Client: Here is the target, mitochondrial glutaredoxin-related protein 5 from Pancrustacea: MFNILTRTTSLGLRSGLSQNFCRLLSSEVKSRIEEMIGRSSVVVFMKGVPEDPRCGFSNAVVQIFRMHGVPFEGINILDDEDIRQGVKEFSEWPTIPQVYFKSEFIGGCDVLLDMHQTGDIIEELKKLGITSALSQPKEDK

And the starting minibinder: DDFDDEEMEEFFDEKFDPFFKKMDKIFSENPNSSPEIRQAYVKAFFEEYDKIRKEMLKKFPGRYKRYRRRWLRRYRRRRRRR

The two are predicted to dock like this:
Amino acid sequence: MFNILTRTTSLGLRSGLSQNFCRLLSSEVKSRIEEMIGRSSVVVFMKGVPEDPRCGFSNAVVQIFRMHGVPFEGINILDDEDIRQGVKEFSEWPTIPQVYFKSEFIGGCDVLLDMHQTGDIIEELKKLGITSALSQPKEDK
Amino acid sequence: DDFDDEEMEEFFDEKFDPFFKKMDKIFSENPNSSPEIRQAYVKAFFEEYDKIRKEMLKKFPGRYKRYRRRWLRRYRRRRRRR
């Protein structure tokens, strides 16, 4: 009897796992992440800093943005374990780096590479008001 | 059996380390490198990344595929603007 009520209460009254994940995050850590991703149009949680990336995936993201001429803010999660763990819960994505456009989680290194290869990154950057340095000169802007 | 982000990152860092050290030195010494150099780097990185991704799929075939597929499905839902 208690087990049935607990199951129903967990599923029905909690209205979904995403709200419970937000509550498992410290409200302070969540607020810090929201402030960080709101400071710049493009924010990257990464290992290291853009001048000294500390993992290959973080370095690849840096190089893609450098190639497109994108100004971005890099946040070194190695300096703050609460942010490192919290950003994984916040995005529901377990790996670093994590890329945000206008406070919206876009994906990690793998997604950004796919977006680069398909050209989708150019359209996403245009939505931010950023013209990629790799845009073809033949296209009307 | 469990695939976590630290094991994956260490595996890829070991494979990429010689490449990253070389390219990082080039870009640190030439922060305004030409677009051709940057394009060559990203193309070379993509080729190395694809090789290592294929190795990861061989090492963790079910878990790695399911993880990427689950993420892509979630990403499409969160976009909603489509």
């Amino acid at each position: 009897m208690f087990n049935i009520l607990t199951r129903t209460t967990s599923l029905g009254l909690r209205s979904g796992l995403s709200q419970n994940f937000c509550r498992l995050l410290s409200s302070e850590v969540k607020s810090r992440i929201e402030e960080m991703i709101g400071r710049s149009s493009v924010v990257v949680f990464m290992k290291g800093v853009p001048e000294d990336p500390r993992c290959g995936f973080s370095n690849a993201v840096v190089q893609i943005f450098r190639m497109h001429g994108v100004p971005f803010e890099g946040i070194n999660i190695l300096d703050d374990e609460d942010i490192r763990q919290g950003v994984k819960e916040f995005s529901e994505w377990p790996t670093i780096p994590q890329v945000y456009f206008k406070s919206e989680f876009i994906g990690g290194c793998d997604v950004l590479l796919d977006m680069h290869q398909t050209g989708d990154i150019i359209e996403e950057l245009k939505k931010l008001g950023i013209t990629s340095a790799l845009s073809q000169p033949k296209e009307d802007k | 059996d469990d695939f976590d982000d630290e094991e994956m990152e260490e595996f890829f860092d070991e494979k990429f380390d010689p490449f990253f050290k070389k390219m990082d030195k080039i870009f640190s010494e030439n922060p305004n490198s030409s677009p051709e150099i940057r394009q060559a780097y990203v193309k070379a990185f993509f080729e190395e990344y694809d090789k290592i991704r294929k190795e990861m799929l061989k090492k963790f075939p079910g878990r790695y595929k399911r993880y990427r597929r689950r993420w892509l499905r979630r990403y499409r839902r969160r976009r909603r603007r489509r």

Where does it sit?

Consultant: Binder helix 1 lies by the target's Cys55 to Asn59, helix 2 by its Ala60, Met67 and Leu113, and helix 3 by its Trp93 and Val111. All structures and binding effects here are computed, not measured.

Client: What do Asp13→Glu and Phe46→Leu do?

Consultant: The pair is predicted to impair binding. Asp13 hydrogen-bonds to the target's Gly56 backbone, and Phe46 rests against its Gln117. The variant has no reliable placement, so the cause is unclear.

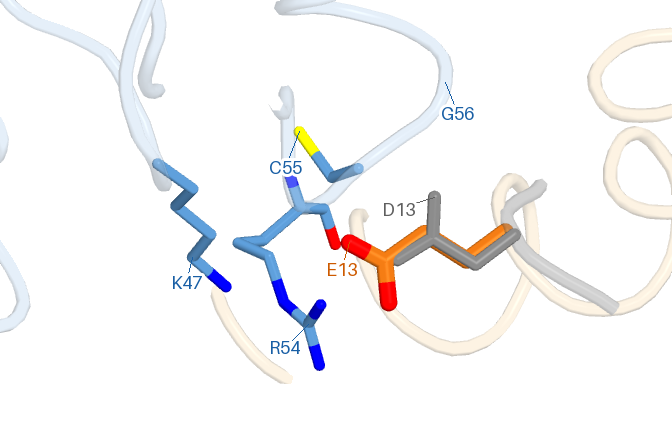
Asp13→Glu, with the old side chain gray, the new one orange, and target Lys47, Cys55 and Gly56 blue. Each close-up shows one of several predicted models, with close polar atoms joined by dashes; only those that persist from model to model count as bonds in the text.

Client: Gln39→Phe with Arg79→Leu?

Consultant: Predicted binding stays about level. Position 39 trades the target's Leu134 for its Met67, while position 79 remains peripheral. The binder shifts, losing Asp13's hydrogen bond but gaining one from Tyr41 to target Asn59, perhaps an even exchange.

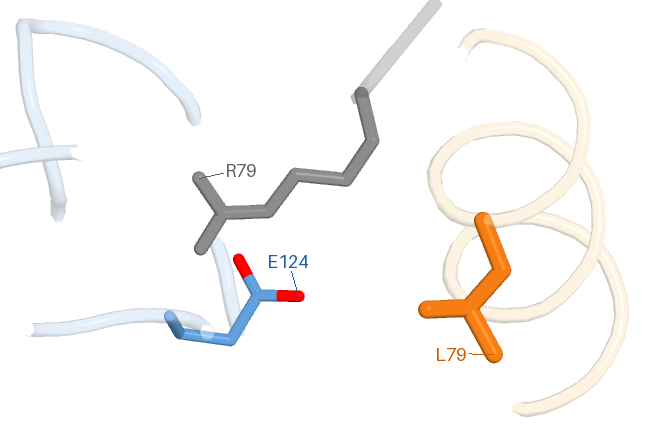
Arg79→Leu near target Glu124, with the old binder laid onto the new pose.

Client: Phe12→Pro and Arg68→Lys?

Consultant: This variant is predicted to bind worse, and its position is uncertain. Phe12 leans on the target's Phe57, and Arg68 forms salt bridges with its Asp110 and Asp114. Proline may disrupt helix 1, though lysine's shorter reach could also matter.

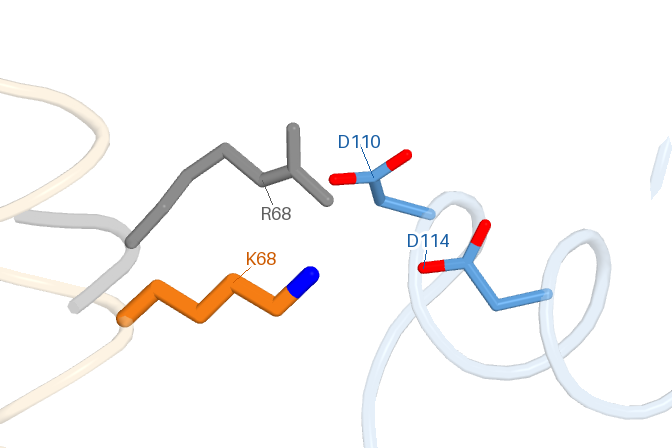
Arg68→Lys by target Asp110 and Asp114, overlaid on the earlier pose.

Client: Gln39→Val plus Phe45→Asn?

Consultant: They are expected to reduce affinity, leaving no dependable pose. Gln39 touches the target's Leu134, and Phe45 covers its Ala60 and Leu113. Polar asparagine plausibly suits that nonpolar patch poorly, but its effect isn't isolated.

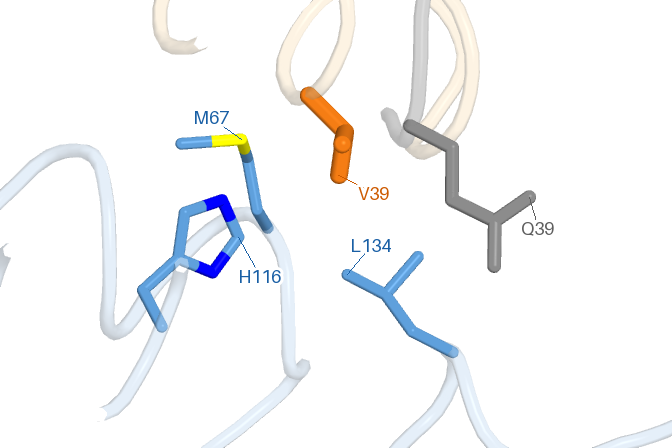
Gln39→Val near target Met67, His116 and Leu134.

Client: Arg38→Val alone?

Consultant: It comes out behind in the prediction, without a settled placement. From helix 2, Arg38 hydrogen-bonds to the target's Arg66 backbone, which valine's side chain cannot do.

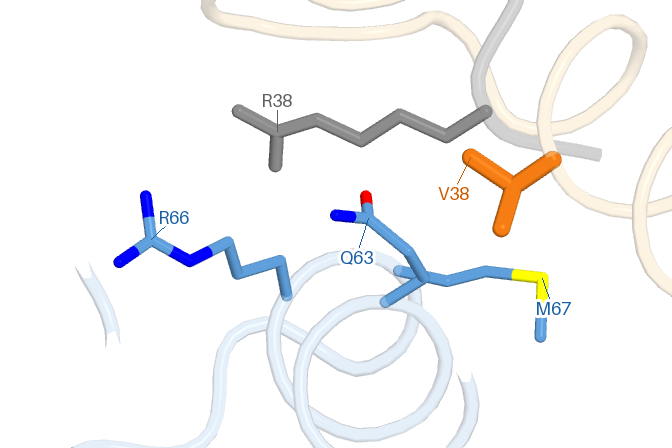
Arg38→Val beside target Gln63, Arg66 and Met67.

Client: Glu9→Phe with Trp71→Met?

Consultant: Affinity is expected to hold roughly steady. Position 9 gives up a salt bridge with the target's Lys47 and meets its Thr95. Met71 keeps target Trp93 and Val111 but loses the strand at Phe105 to Gly107. As the binder shifts, its Arg74 and Arg78 reach that strand, possibly compensating.

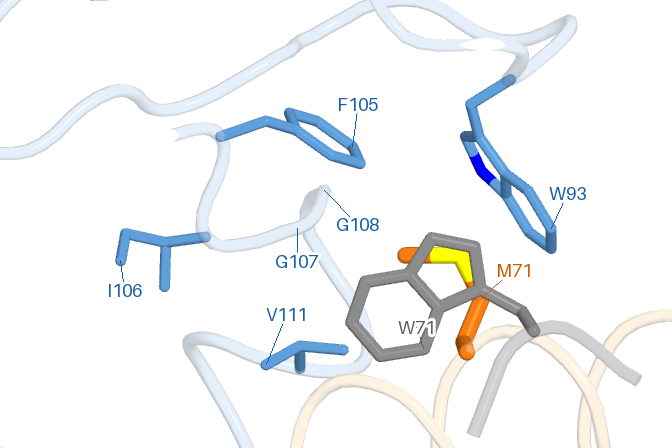
Trp71→Met among target Trp93, Phe105, Ile106 and Val111.

Client: Phe27→Tyr?

Consultant: The prediction hardly moves. Phe27, in helix 1, only grazes the target's Gln63 and Arg66. Tyrosine sits more firmly against that arginine, apparently to little benefit.

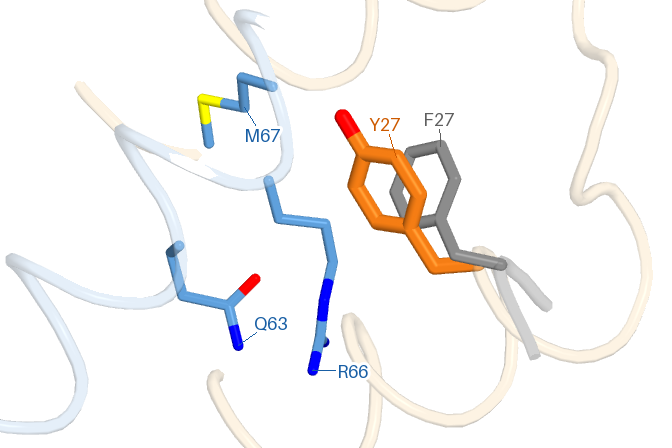
Phe27→Tyr near target Gln63 and Arg66, with the old binder laid onto the new pose.

Client: Phe45→Tyr?

Consultant: That is predicted to diminish binding, and no trustworthy pose emerges. The ring faces the target's Ala60 and Leu113, where an added hydroxyl may lack room or a hydrogen-bonding partner.

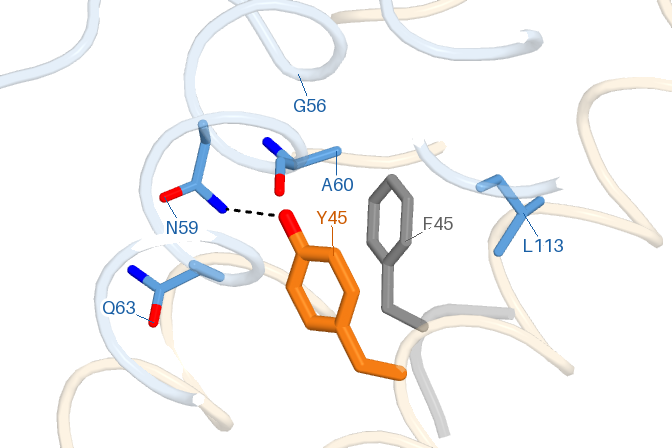
Phe45→Tyr by target Ala60, Gln63 and Leu113.

Client: Glu9→Asp and Phe46→His?

Consultant: Binding is predicted to be much the same. The shorter acid keeps the salt bridge to target Lys47, and position 46 moves from the target's Gln117 to its His116. The starting design remains the running best.

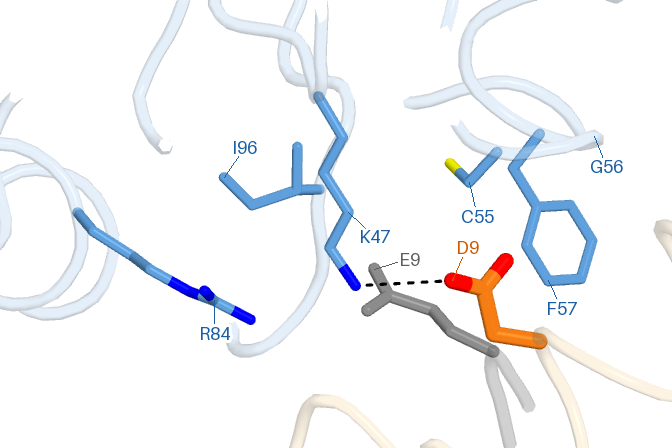
Glu9→Asp near target Lys47, Cys55 and Phe57.

Client: Gln39→Met with Tyr41→Trp?

Consultant: The variant falls behind in the prediction and cannot be placed with confidence. Gln39 meets the target's Leu134, while Tyr41 has no consistent partner, so the contacts don't explain this.

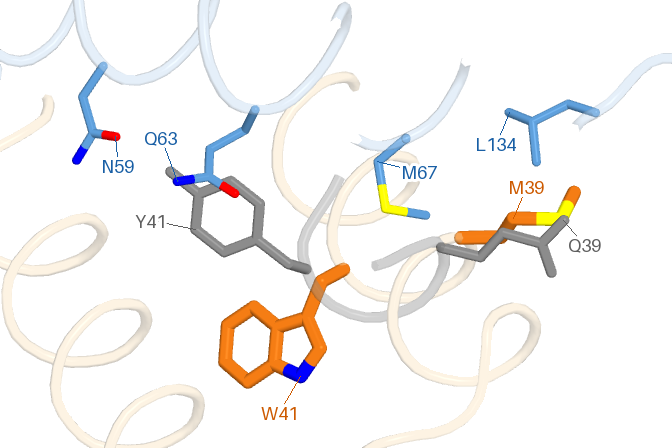
Gln39→Met and Tyr41→Trp near target Asn59, Gln63, Met67 and Leu134.

Client: Phe20→Glu, also with Gln39→Met?

Consultant: These are predicted to impair binding severely, with no credible pose. Phe20 lies against the target's Gly56 and Asn59, and a charge there may be costly to shield from water. The methionine could contribute too.

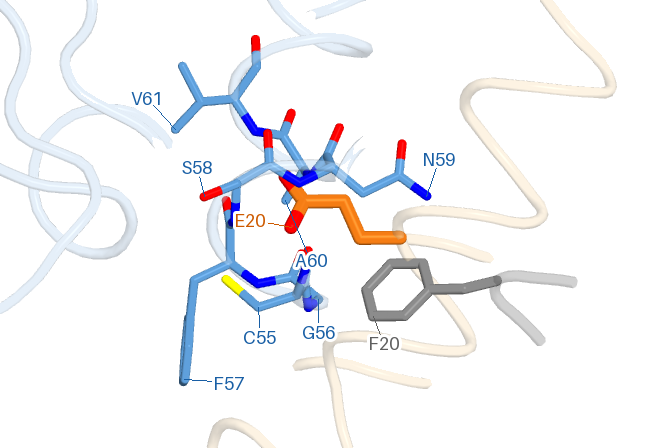
Phe20→Glu by target Gly56, Asn59 and Ala60, overlaid on the earlier pose.

Client: Arg38→Asn?

Consultant: It is expected to reduce affinity, and the placement is again uncertain. Asparagine can donate hydrogen bonds but, like valine, is short. Reaching the target's Arg66 backbone may require arginine's length.

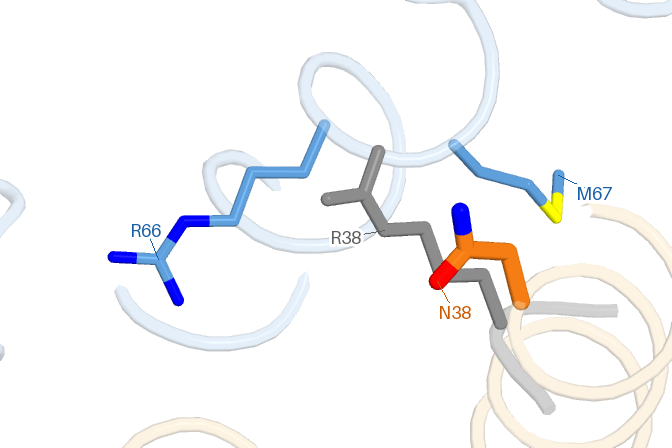
Arg38→Asn near target Arg66 and Met67, overlaid on the earlier pose.

Client: Trp71→Tyr?

Consultant: This is predicted to improve binding and becomes the running best. The smaller ring in helix 3 keeps the target's Trp93 and Val111 while releasing the strand. The binder's Phe46 gains target Ile64, Tyr67 gains target Thr95, and Arg70 gains target Trp93. Tyrosine may let its neighbors settle better. Size alone is an incomplete explanation, since the methionine variant, with its second change, stays level.

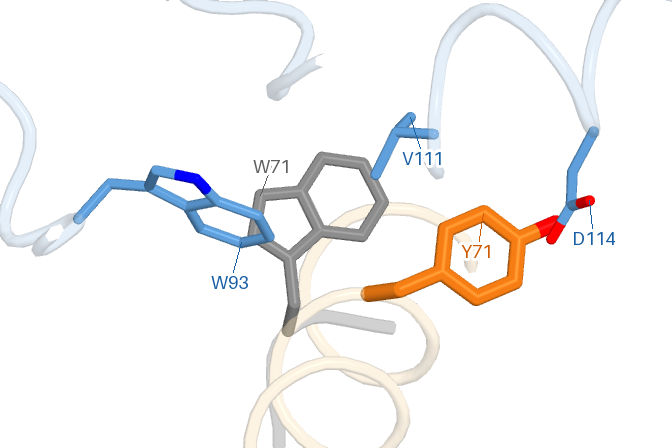
Trp71→Tyr by target Trp93, Val111 and Asp114, with the old binder laid onto the new pose.

Client: On that design, Glu9→Ala and Tyr64→Phe?

Consultant: The result is predicted to bind worse. Ala9 keeps the target's Phe57 but loses its Lys47 and Cys55, and position 64 no longer brushes target Asp110. Asp13's hydrogen bond also goes. These losses may add up, although earlier variants lose the salt bridge or that hydrogen bond and stay level.

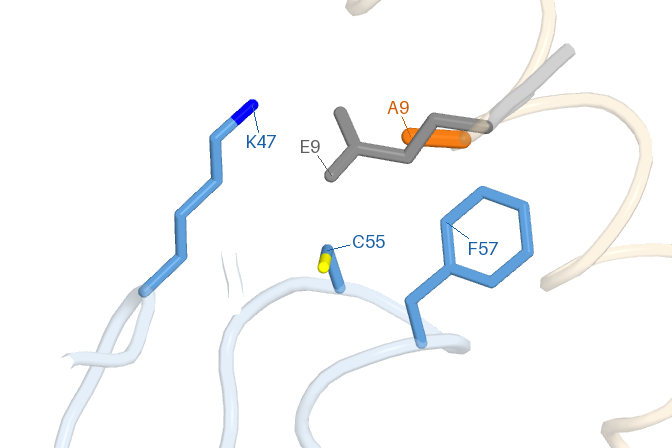
Glu9→Ala near target Lys47, Cys55 and Phe57.

Client: Glu6→Ala with Tyr49→Met?

Consultant: Together they are predicted to boost binding greatly, and both join Tyr71 in the running best. Position 6 has no lasting target contact before or after. Met49 drops tyrosine's hydrogen bond to the target's Asp110 but stays against its Leu113. In helix 1, Phe16 gains target Gly56, Asn59 and Ala60, while Phe20 loses Gly56 and Ala60. Flexible methionine may allow a snugger fit, but neither change is tested alone.

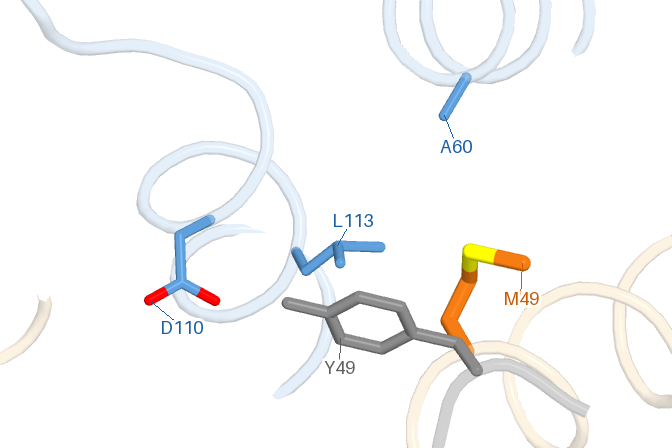
Tyr49→Met beside target Ala60, Asp110 and Leu113.

Client: And Phe45→Tyr in this background?

Consultant: It comes out far behind in the prediction, with no convincing pose. Phe45 now nestles among the target's Ala60, Gln63, Ile64 and Met67. As before, this mostly nonpolar spot seems to reject a hydroxyl.

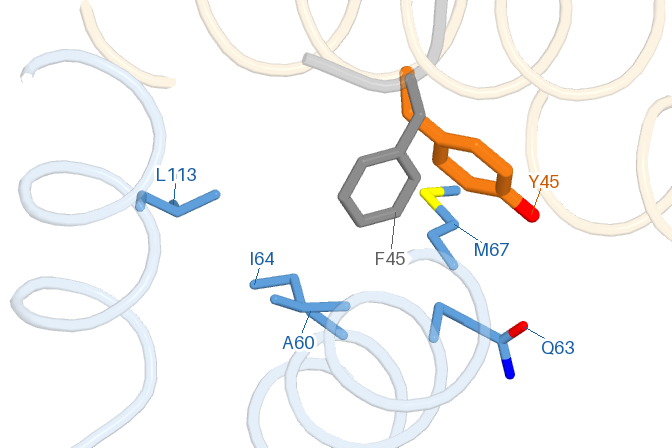
Phe45→Tyr among target Ala60, Gln63, Ile64 and Met67, overlaid on the earlier pose.

Client: Which design is best overall?

Consultant: The one carrying Glu6→Ala, Tyr49→Met and Trp71→Tyr, which is predicted to bind far better than the start: DDFDDAEMEEFFDEKFDPFFKKMDKIFSENPNSSPEIRQAYVKAFFEEMDKIRKEMLKKFPGRYKRYRRRYLRRYRRRRRRR

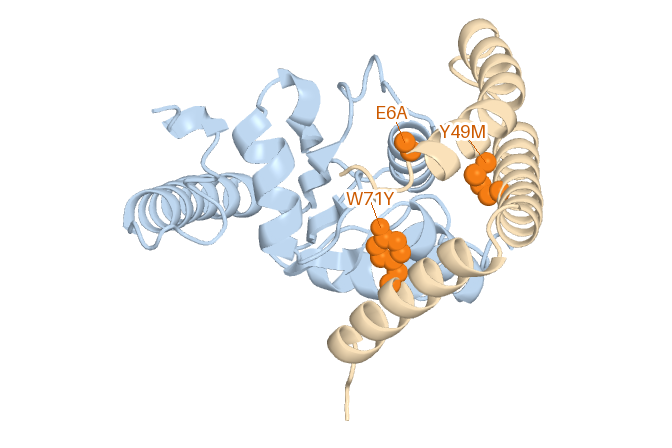
The final complex, with the target pale blue, the binder pale orange and the changed side chains as orange spheres.

Client: So what does this target want?

Consultant: The predictions favor a nonpolar center on helix 2, with Phe45, Phe46 and Met49 covering the target's Ala60, Ile64, Met67 and Leu113. On helix 1, the rings of Phe12, Phe16 and Phe20 line the target's Gly56 to Gln63. Position 71 favors tyrosine over tryptophan, and in the best design it hydrogen-bonds to target Trp93 and Thr95.

Charged partners surround this center. The binder's Arg53 and Arg68 meet the target's Asp110 and Asp114 patch, and Arg78 and Arg79 meet its Glu104, Asp120 and Glu124. Glu9 pairs with target Lys47, though that position tolerates some variation.

The predictions argue most clearly against a hydroxyl at position 45 and short side chains at 38. Asparagine at 45, proline at 12 and glutamate at 20 also look risky, but each appears only alongside another change.